Shaping a minibinder against a bacterial TIR domain

The target is a TIR domain-containing protein from Pseudomonadaceae, possibly one domain of a longer chain. Its binding site combines helices, strands and loops.

Target sequence: MPRNITRDELKIISAQSTRSQHMFKANASVQNMTFLSHSSKDKDLVMGAMEIIANHGGLPYIDEVDPEMPRHTSEETADLLKQRINQCNRFILLTSENSKESRWVPWELGVADGSKGPAKIAVFAASTIRDVDSWSSWEYMGLYPRITWGQLQGYPNEMWMVYWPKANNAVPLEKWLRGY

Starting binder, a 66-residue minibinder: MKKDEEWRRARLAKLRKKFRKLLREYEKAPDGSDEVKEKLAREYREVQYELFPLMLEEDEEEEEEE

Backbone model:
């Protein structure tokens, strides 16, 4: 069964990625821009999420590094966020138990759903423990597939996938990011 | 100290200018120009990976001053 990554596992990936820019050469083919939405409380997880996306056909976009983005949230931020979400082919929400009360994340999710539809949106949840039920109570999060790790039928090794729990269906993360 | 902050701010300003240029060039690059897009994507990722840790350090310092 697929599972969420844990916060500790994603932190390890984040720490490793700050040392190794060469890990991205294997994915030099054309990549789709991917909006990575996250709370300020999940900053320590972002580098690991970026590496996973970059290794699976996405080109991550993060508003903190965009020089046109104001450092603090404002009305100008909202207009530019809409533009950037529209420019990206996929939208990923990185979230954890510590970030479920963010003010802007539900709004960004609504903008992405309205412009792209739910099939181009995925939730990348980082759990405190391996129990995946902690996010099943979030009404909005149940509308979208999840980025999970595990065994997918037809593949011999564990891998990253986009998983629809209600349909019990999944596709490899790379296929989803590339547009399949 | 104060000199470390000035040095970091100057570096951030240069990297931010480079990133803005890369982002705009990537958006304007033709879809059929694989060589151009691959080069821009690689530079985009390299700049982004240098920028993000430096910006985290700046944010942590601002939180401590609150």
């Amino acid at each position: 069964m697929p599972r969420n990554i844990t916060r500790d596992e994603l932190k390890i990936i984040s720490a490793q990625s700050t040392r190794s820019q060469h890990m991205f050469k294997a994915n030099a083919s054309v990549q789709n821009m991917t909006f990575l939405s996250h709370s300020s409380k999940d900053k320590d997880l972002v580098m690991g999420a970026m590496e996973i996306i970059a290794n699976h056909g996405g080109l991550p976009y993060i508003d903190e590094v965009d020089p046109e983005m104001p450092r603090h949230t404002s009305e100008e931020t909202a207009d530019l966020l809409k533009q950037r979400i529209n420019q990206c082919n996929r939208f990923i929400l990185l979230t954890s138990e510590n970030s479920k009360e963010s003010r802007w994340v539900p709004w960004e999710l609504g903008v992405a759903d309205g412009s792209k539809g739910p099939a181009k949106i995925a939730v990348f949840a980082a759990s405190t423990i391996r129990d995946v039920d902690s996010w099943s109570s979030w009404e909005y999060m149940g509308l979208y597939p999840r980025i999970t790790w595990g065994q997918l039928q037809g593949y011999p090794n564990e891998m990253w996938m986009v998983y629809w729990p209600k349909a019990n269906n999944a596709v490899p993360l790379e296929k989803w990011l590339r547009g399949y | 100290m104060k000199k470390d902050e000035e040095w970091r701010r100057a570096r951030l300003a240069k990297l931010r200018k480079k990133f803005r240029k890369l982002l705009r060039e990537y958006e304007k690059a033709p879809d059929g120009s694989d060589e151009v897009k691959e080069k821009l994507a690689r530079e985009y990722r390299e700049v982004q990976y240098e920028l993000f840790p430096l910006m985290l350090e700046e944010d942590e310092e601002e939180e401590e001053e609150e």

The site offers nonpolar side chains such as Phe24, Met33, Met47, Met50, Leu59 and Val65, along with charged ones such as Lys43, Glu64 and Glu68. Two binder helices lie against it. All structures and binding effects here are predicted by computation, and none has been measured. Each round applies swaps to the working design, the best binder so far.

What follows from changing the binder's arginine 16 to lysine, glutamate 46 to aspartate and leucine 51 to phenylalanine? Predicted binding is weaker, and the swaps are dropped. Arg16, in the first helix, rests on the target's Pro67. In the second, Leu51 meets the target's Val65 and Glu46 has no lasting partner. The variant cannot be placed reliably, so the cause stays open.

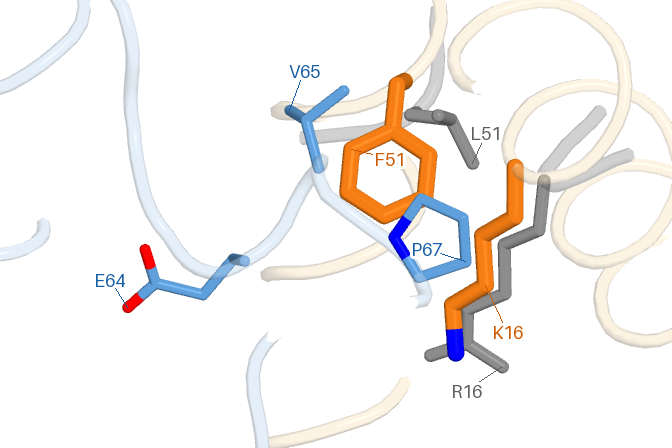
Arginine 16 to lysine and leucine 51 to phenylalanine near the target's Glu64, Val65 and Pro67, with old side chains gray, new ones orange and target residues blue. Only one of the repeated predictions is pictured each time, with dashes for its possible hydrogen bonds; the discussion ignores those that don't recur across predictions.

How does the binder fare with arginine 20 to phenylalanine, glutamine 48 to glutamate and tyrosine 49 to asparagine? Computed binding goes down, and the working design stands. Arg20 lies against the target's Pro67 and Glu68, Gln48 hydrogen-bonds to the backbone of its Pro60, and Tyr49 covers its Phe24, Met47 and Met50. Glutamate cannot donate that bond and asparagine offers little nonpolar surface. Either could matter, but the variant's placement is uncertain.

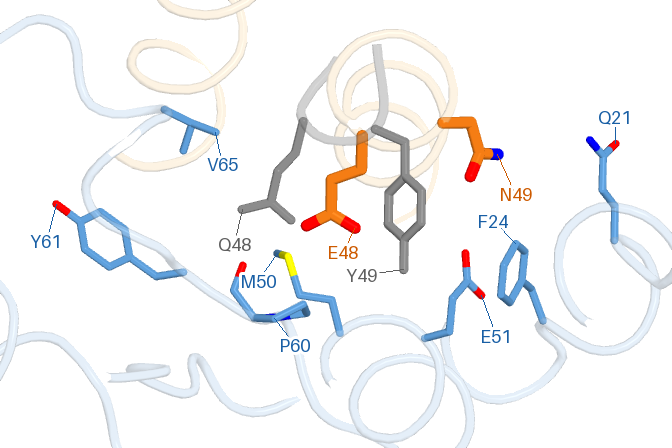
Tyrosine 49 to asparagine and glutamine 48 to glutamate, with the target's Phe24, Met50, Glu51 and Pro60.

What about methionine 55 to isoleucine, leucine 56 to tyrosine and glutamate 62 to glycine, late in the second helix? Predicted binding holds about level, so none is kept. Tyr56 adds hydrogen bonds to the target's His38 and Glu64. However, Ile55 retains only the target's Val65, losing Glu64, and Gly62 gives up a salt bridge to its Arg71. Gains and losses may cancel.

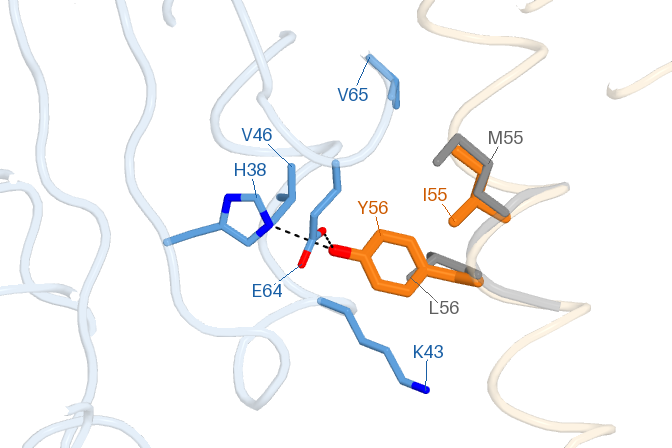
Leucine 56 to tyrosine and methionine 55 to isoleucine beside the target's His38, Lys43, Glu64 and Val65.

What does phenylalanine 52 to tyrosine do alone? Computed binding goes up, and Tyr52 enters the working design. The ring stays on the target's Val46, Met47 and Val65, but contacts with its Ile62 and Glu64 fade, as does the binder's salt bridge to Arg71. A hydroxyl might suit the polar rim of this patch, though the contacts do not explain the gain.

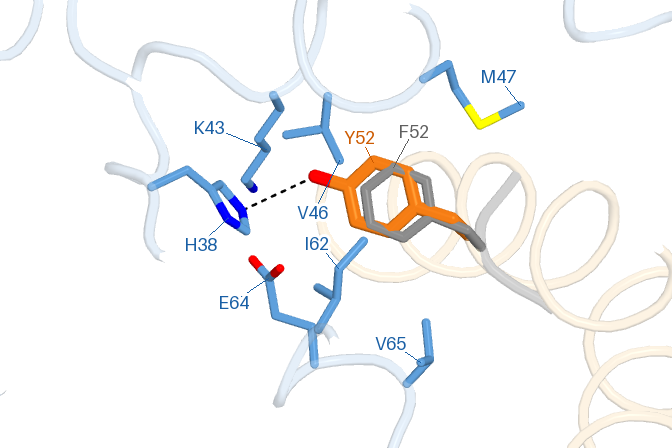
Phenylalanine 52 to tyrosine among the target's Val46, Met47, Ile62, Glu64 and Val65.

And arginine 16 to tyrosine, by itself? Predicted binding is far weaker, so arginine stays for now. It had rested on the target's Pro67, and the variant has no dependable placement. Aromatic rings often sit well on proline, so that contact offers no clear explanation.

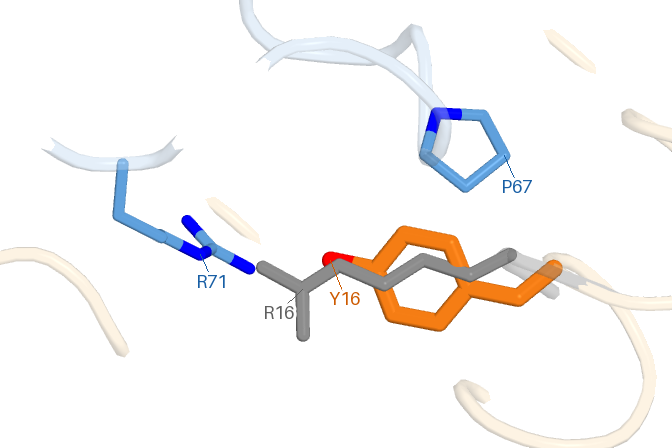
Arginine 16 to tyrosine near the target's Pro67 and Arg71.

What comes of leucine 23 to tyrosine, glutamate 38 to asparagine and tyrosine 49 to isoleucine? Predicted binding is stronger, and all three carry forward. Leu23 only grazed the target, whereas Tyr23 reaches its Met33, Tyr61 and Arg84 and hydrogen-bonds to its Gln87. Asn38 settles against the target's Ser29. Ile49 meets the target's Thr18 and Met47, giving up the tyrosine's backbone bond to Glu51. Filling the space at position 23 is a plausible benefit, but no swap is tested separately.

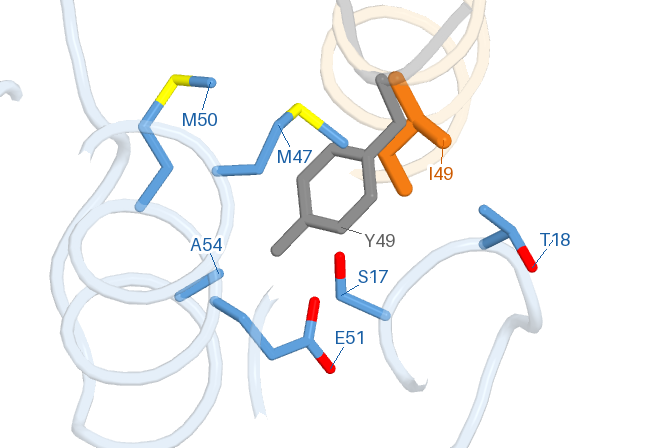
Tyrosine 49 to isoleucine, with the target's Ser17, Thr18, Met47, Met50 and Glu51.

Where do glutamate 27 to phenylalanine, tyrosine 44 to phenylalanine and leucine 51 to alanine lead? Computed binding rises, making this the working design. Phe27 trades a hydrogen bond to the target's Gln87 for contact with both Gln87 and Met33. Phe44 stays on the target's Met33 and Leu59 without its former bond to the Pro60 backbone, and little Ala51 still touches Val65. The binder's Phe19 also gains the target's Tyr61 and Pro67. Together the swaps may favor a closer nonpolar fit.

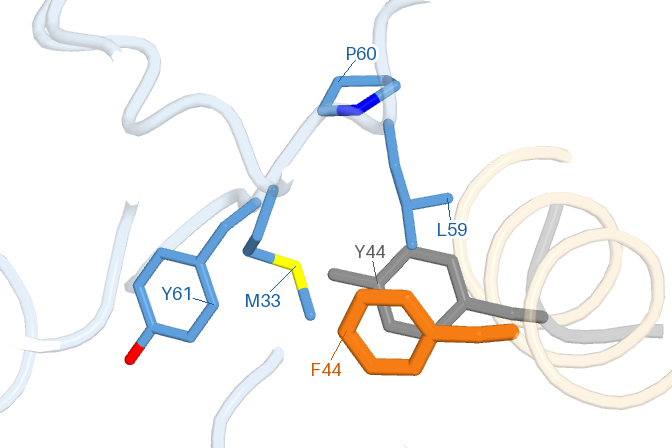
Tyrosine 44 to phenylalanine beside the target's Met33, Leu59, Pro60 and Tyr61.

What happens with arginine 16 to tyrosine, arginine 42 to lysine and arginine 45 to phenylalanine? Predicted binding is about unchanged, and the set is left behind. Tyr16 now lies on the target's Val65 and Pro67, replacing a hydrogen bond to the Glu64 backbone. Lys42 reaches the target's Phe24. Where Arg45 merely brushed the surface, Phe45 meets the target's Phe24, Met50, Ala54 and Pro60. Lost contacts, including the salt bridge from the binder's Arg24 to the target's Glu68, may offset these additions.

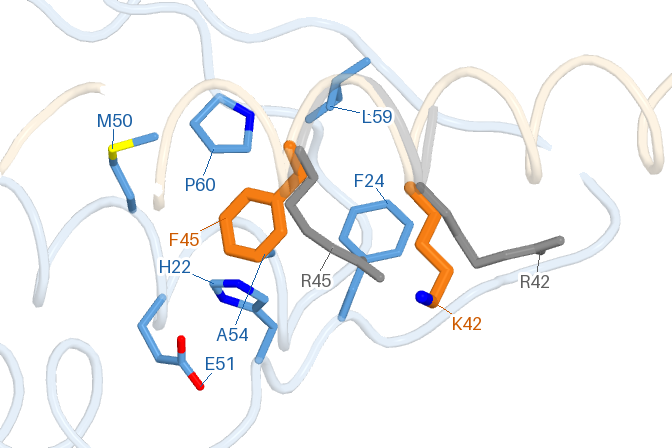
Arginine 45 to phenylalanine and arginine 42 to lysine near the target's Phe24, Met50, Ala54 and Pro60.

How do tyrosine 52 to glycine, methionine 55 to leucine and aspartate 59 to glutamate turn out? Computed binding falls sharply, and the swaps are discarded. Tyr52 covered the target's Val46, Met47 and Ile62, Met55 touched its Glu64 and Val65, and Asp59 paired with its Lys43. No trustworthy complex emerges. Glycine is the likeliest cause, since it removes the ring and tends to loosen helices.

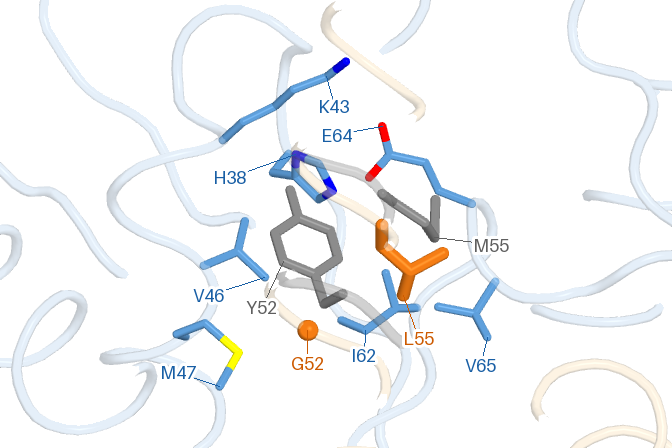
Tyrosine 52 to glycine and methionine 55 to leucine, overlaid on the earlier design's pose near the target's Val46, Met47, Ile62 and Val65.

What if arginine 16 to tyrosine and arginine 45 to phenylalanine come with aspartate 59 to glutamate? Predicted binding is stronger, and the working design takes all three. Tyr16 again lies on the target's Val65 and Pro67, while Phe45 spreads across its Ser20, Met23, Phe24, Met50, Ala54 and Pro60. Glu59 preserves the salt bridge to the target's Lys43, despite nearing the like-charged Glu64. The binder's Asn38 gains backbone hydrogen bonds to the target's Ser29 and Gln31. Compared with round eight, only Glu59 and the retained Arg42 differ, so either may tip the balance. Tyr16 cost a great deal in round five, which suggests its effect depends on the surrounding design.

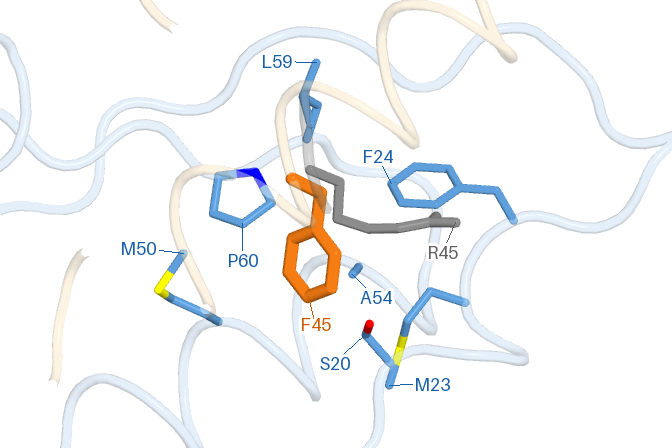
Arginine 45 to phenylalanine among the target's Ser20, Met23, Phe24, Met50, Ala54 and Pro60.

What is the effect of phenylalanine 45 to threonine? Computed binding goes down, so phenylalanine remains. Of the ring's partners on the target, threonine keeps only Pro60, and the backbone bonds made by the binder's Asn38 disappear too. This lone swap suggests that the broad, largely nonpolar patch benefits from a side chain big enough to span it.

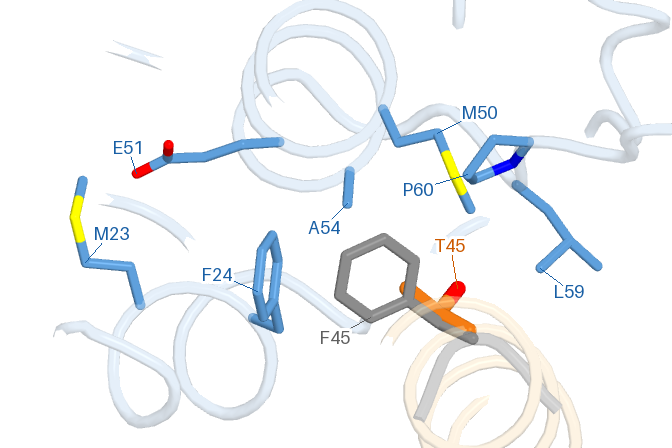
Phenylalanine 45 to threonine, with the target's Met23, Phe24, Met50, Ala54 and Pro60.

How does the design respond to phenylalanine 27 to methionine, aspartate 34 to glutamate and tyrosine 52 to lysine? Predicted binding is much weaker, and nothing is adopted. Phe27 lay on the target's Met33 and Gln87, Asp34 on its Val30, and Tyr52 on the patch around its Val46 and Met47. The variant finds no convincing position. Putting lysine's charge on that greasy patch is a likely penalty, though the other swaps may contribute.

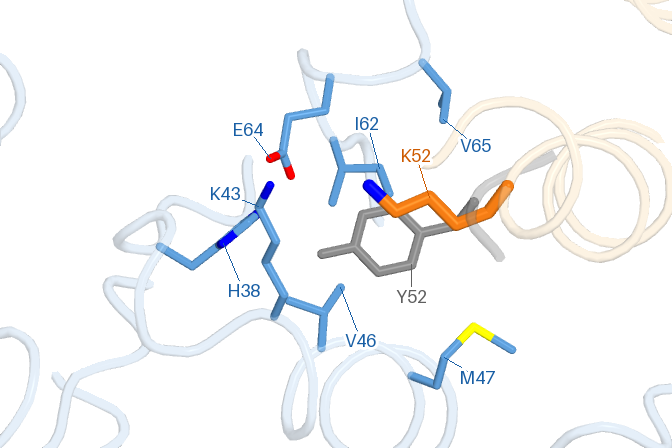
Tyrosine 52 to lysine, overlaid on the earlier design's pose by the target's Val46, Met47, Ile62 and Val65.

What about phenylalanine 44 to histidine, phenylalanine 45 to methionine and glutamine 48 to aspartate? Computed binding drops steeply, leaving the working design as it is. Phe44 covered the target's Met33, Leu59 and Tyr61, Phe45 spanned its Phe24 patch, and Gln48 hydrogen-bonded to the backbone of its Pro60 and Ile62. Histidine is more polar, methionine lacks a ring, and aspartate is short and charged. With no reliable model of the complex, their effects cannot be separated.

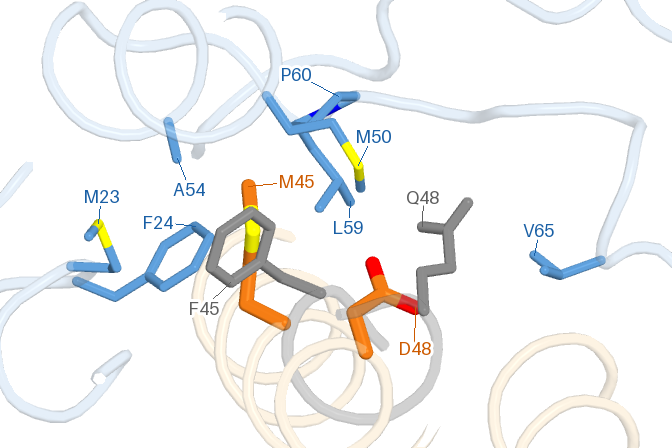
Phenylalanine 45 to methionine and glutamine 48 to aspartate, overlaid on the earlier design's pose near the target's Phe24, Met50, Pro60 and Val65.

What do aspartate 4 to threonine, leucine 40 to isoleucine and glutamate 65 to methionine bring? Predicted binding stays much the same, and they are not retained. None of these binder positions holds a lasting contact with the target before or after, which fits the flat result.

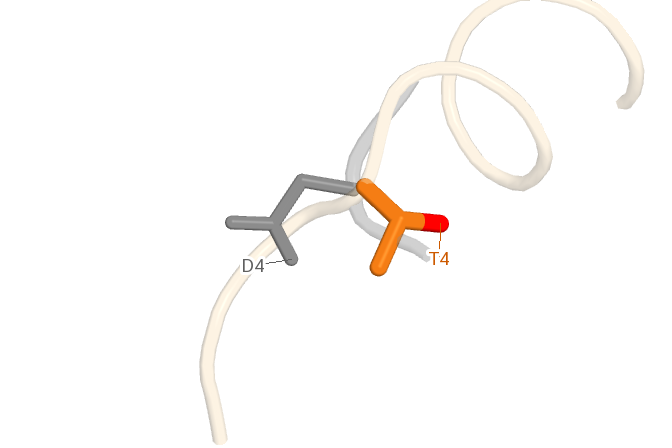
Aspartate 4 to threonine, with no target residue near enough to draw.

What results from phenylalanine 19 to glycine, phenylalanine 27 to lysine and isoleucine 49 to leucine? Predicted binding is far weaker, so the set is dropped. Phe19 sat against the target's Tyr61, Val65, Asp66 and Pro67, Phe27 against its Met33 and Gln87, and Ile49 against its Met47 and Met50. The variant's position is unresolved. Removing the first-helix rings probably matters more than the mild change to leucine.

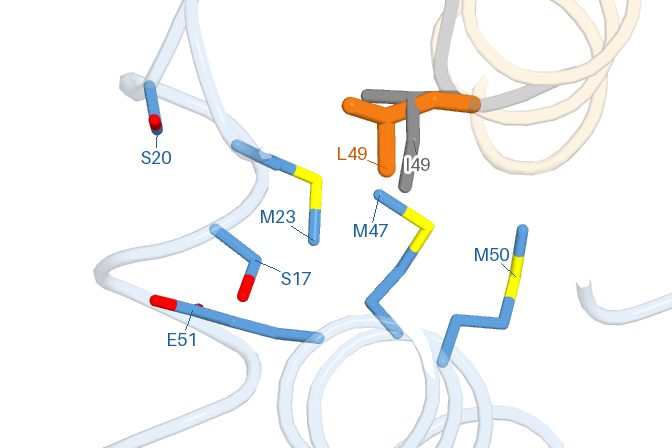
Isoleucine 49 to leucine near the target's Ser17, Met47, Met50 and Glu51.

How does arginine 20 to lysine compare? Computed binding hardly moves, and arginine stays. Lysine still touches the target's Pro67 and Glu68, although the salt bridge to Glu68 is gone. That bridge apparently contributes little here.

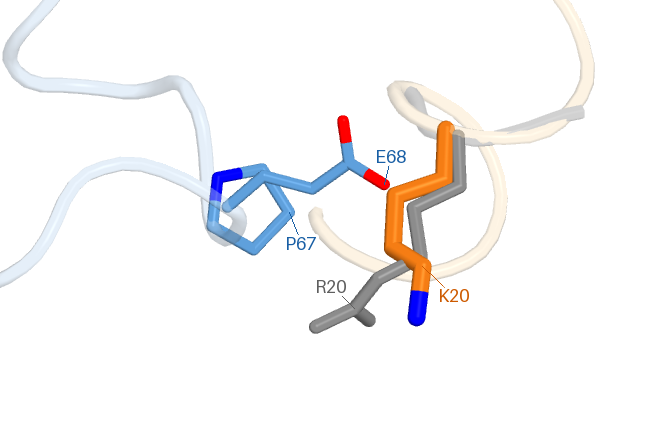
Arginine 20 to lysine beside the target's Pro67 and Glu68.

And glutamate 46 to serine? Predicted binding is essentially level, so glutamate is kept. It only skims the target's Ser20, and serine has no steady partner, suggesting that this position sits at the margin of the interface.

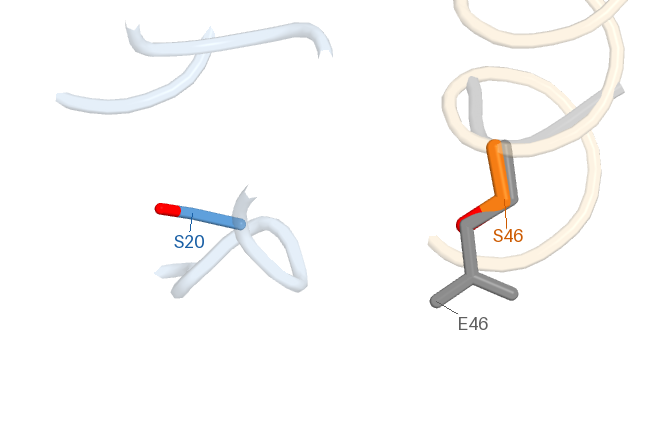
Glutamate 46 to serine near the target's Ser20.

The best design overall comes from round ten and includes the swaps kept in rounds four, six and seven. Its predicted binding is far stronger than the starting binder's, and its interface is modelled with confidence.

Final binder: MKKDEEWRRARLAKLYKKFRKLYREYFKAPDGSDEVKNKLAREFFEVQIEAYPLMLEEEEEEEEEE

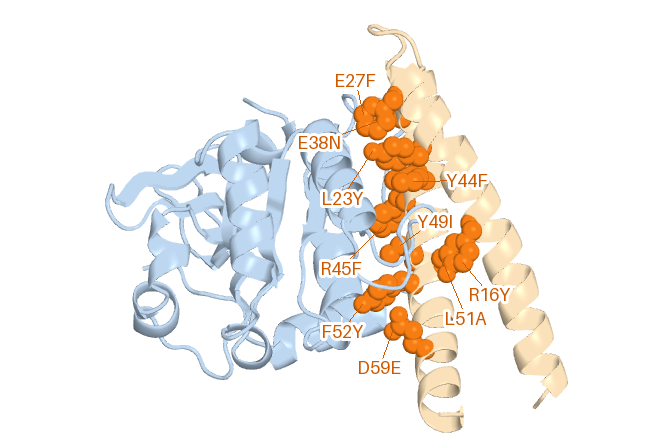
The whole final complex, with the target pale blue, the binder pale orange and side chains that differ from the start as orange spheres.

The predictions favor a binder that covers this target's nonpolar patches with aromatic rings. Single swaps give the clearest support to tyrosine at binder position 52, over the target's Val46, Met47 and Val65, and phenylalanine at 45, over its Phe24, Met50 and Pro60. Grouped swaps point to Tyr23, Phe27 and Phe44 around the target's Met33, and to Phe19 by its Tyr61 and Pro67. Compact nonpolar residues serve at binder positions 49 and 51, while tyrosine at 16 depends on context.

The favored design also offers neutral amides, Asn38 and Gln48, to the target's backbone, and an acid at position 59 to its Lys43. The predictions argue against shrinking the ring at binder position 45 and, less directly, against glycine or lysine in place of the rings at 19, 27 and 52, or an acid at 48. Swaps at positions that make little contact with the target leave computed binding about where it was.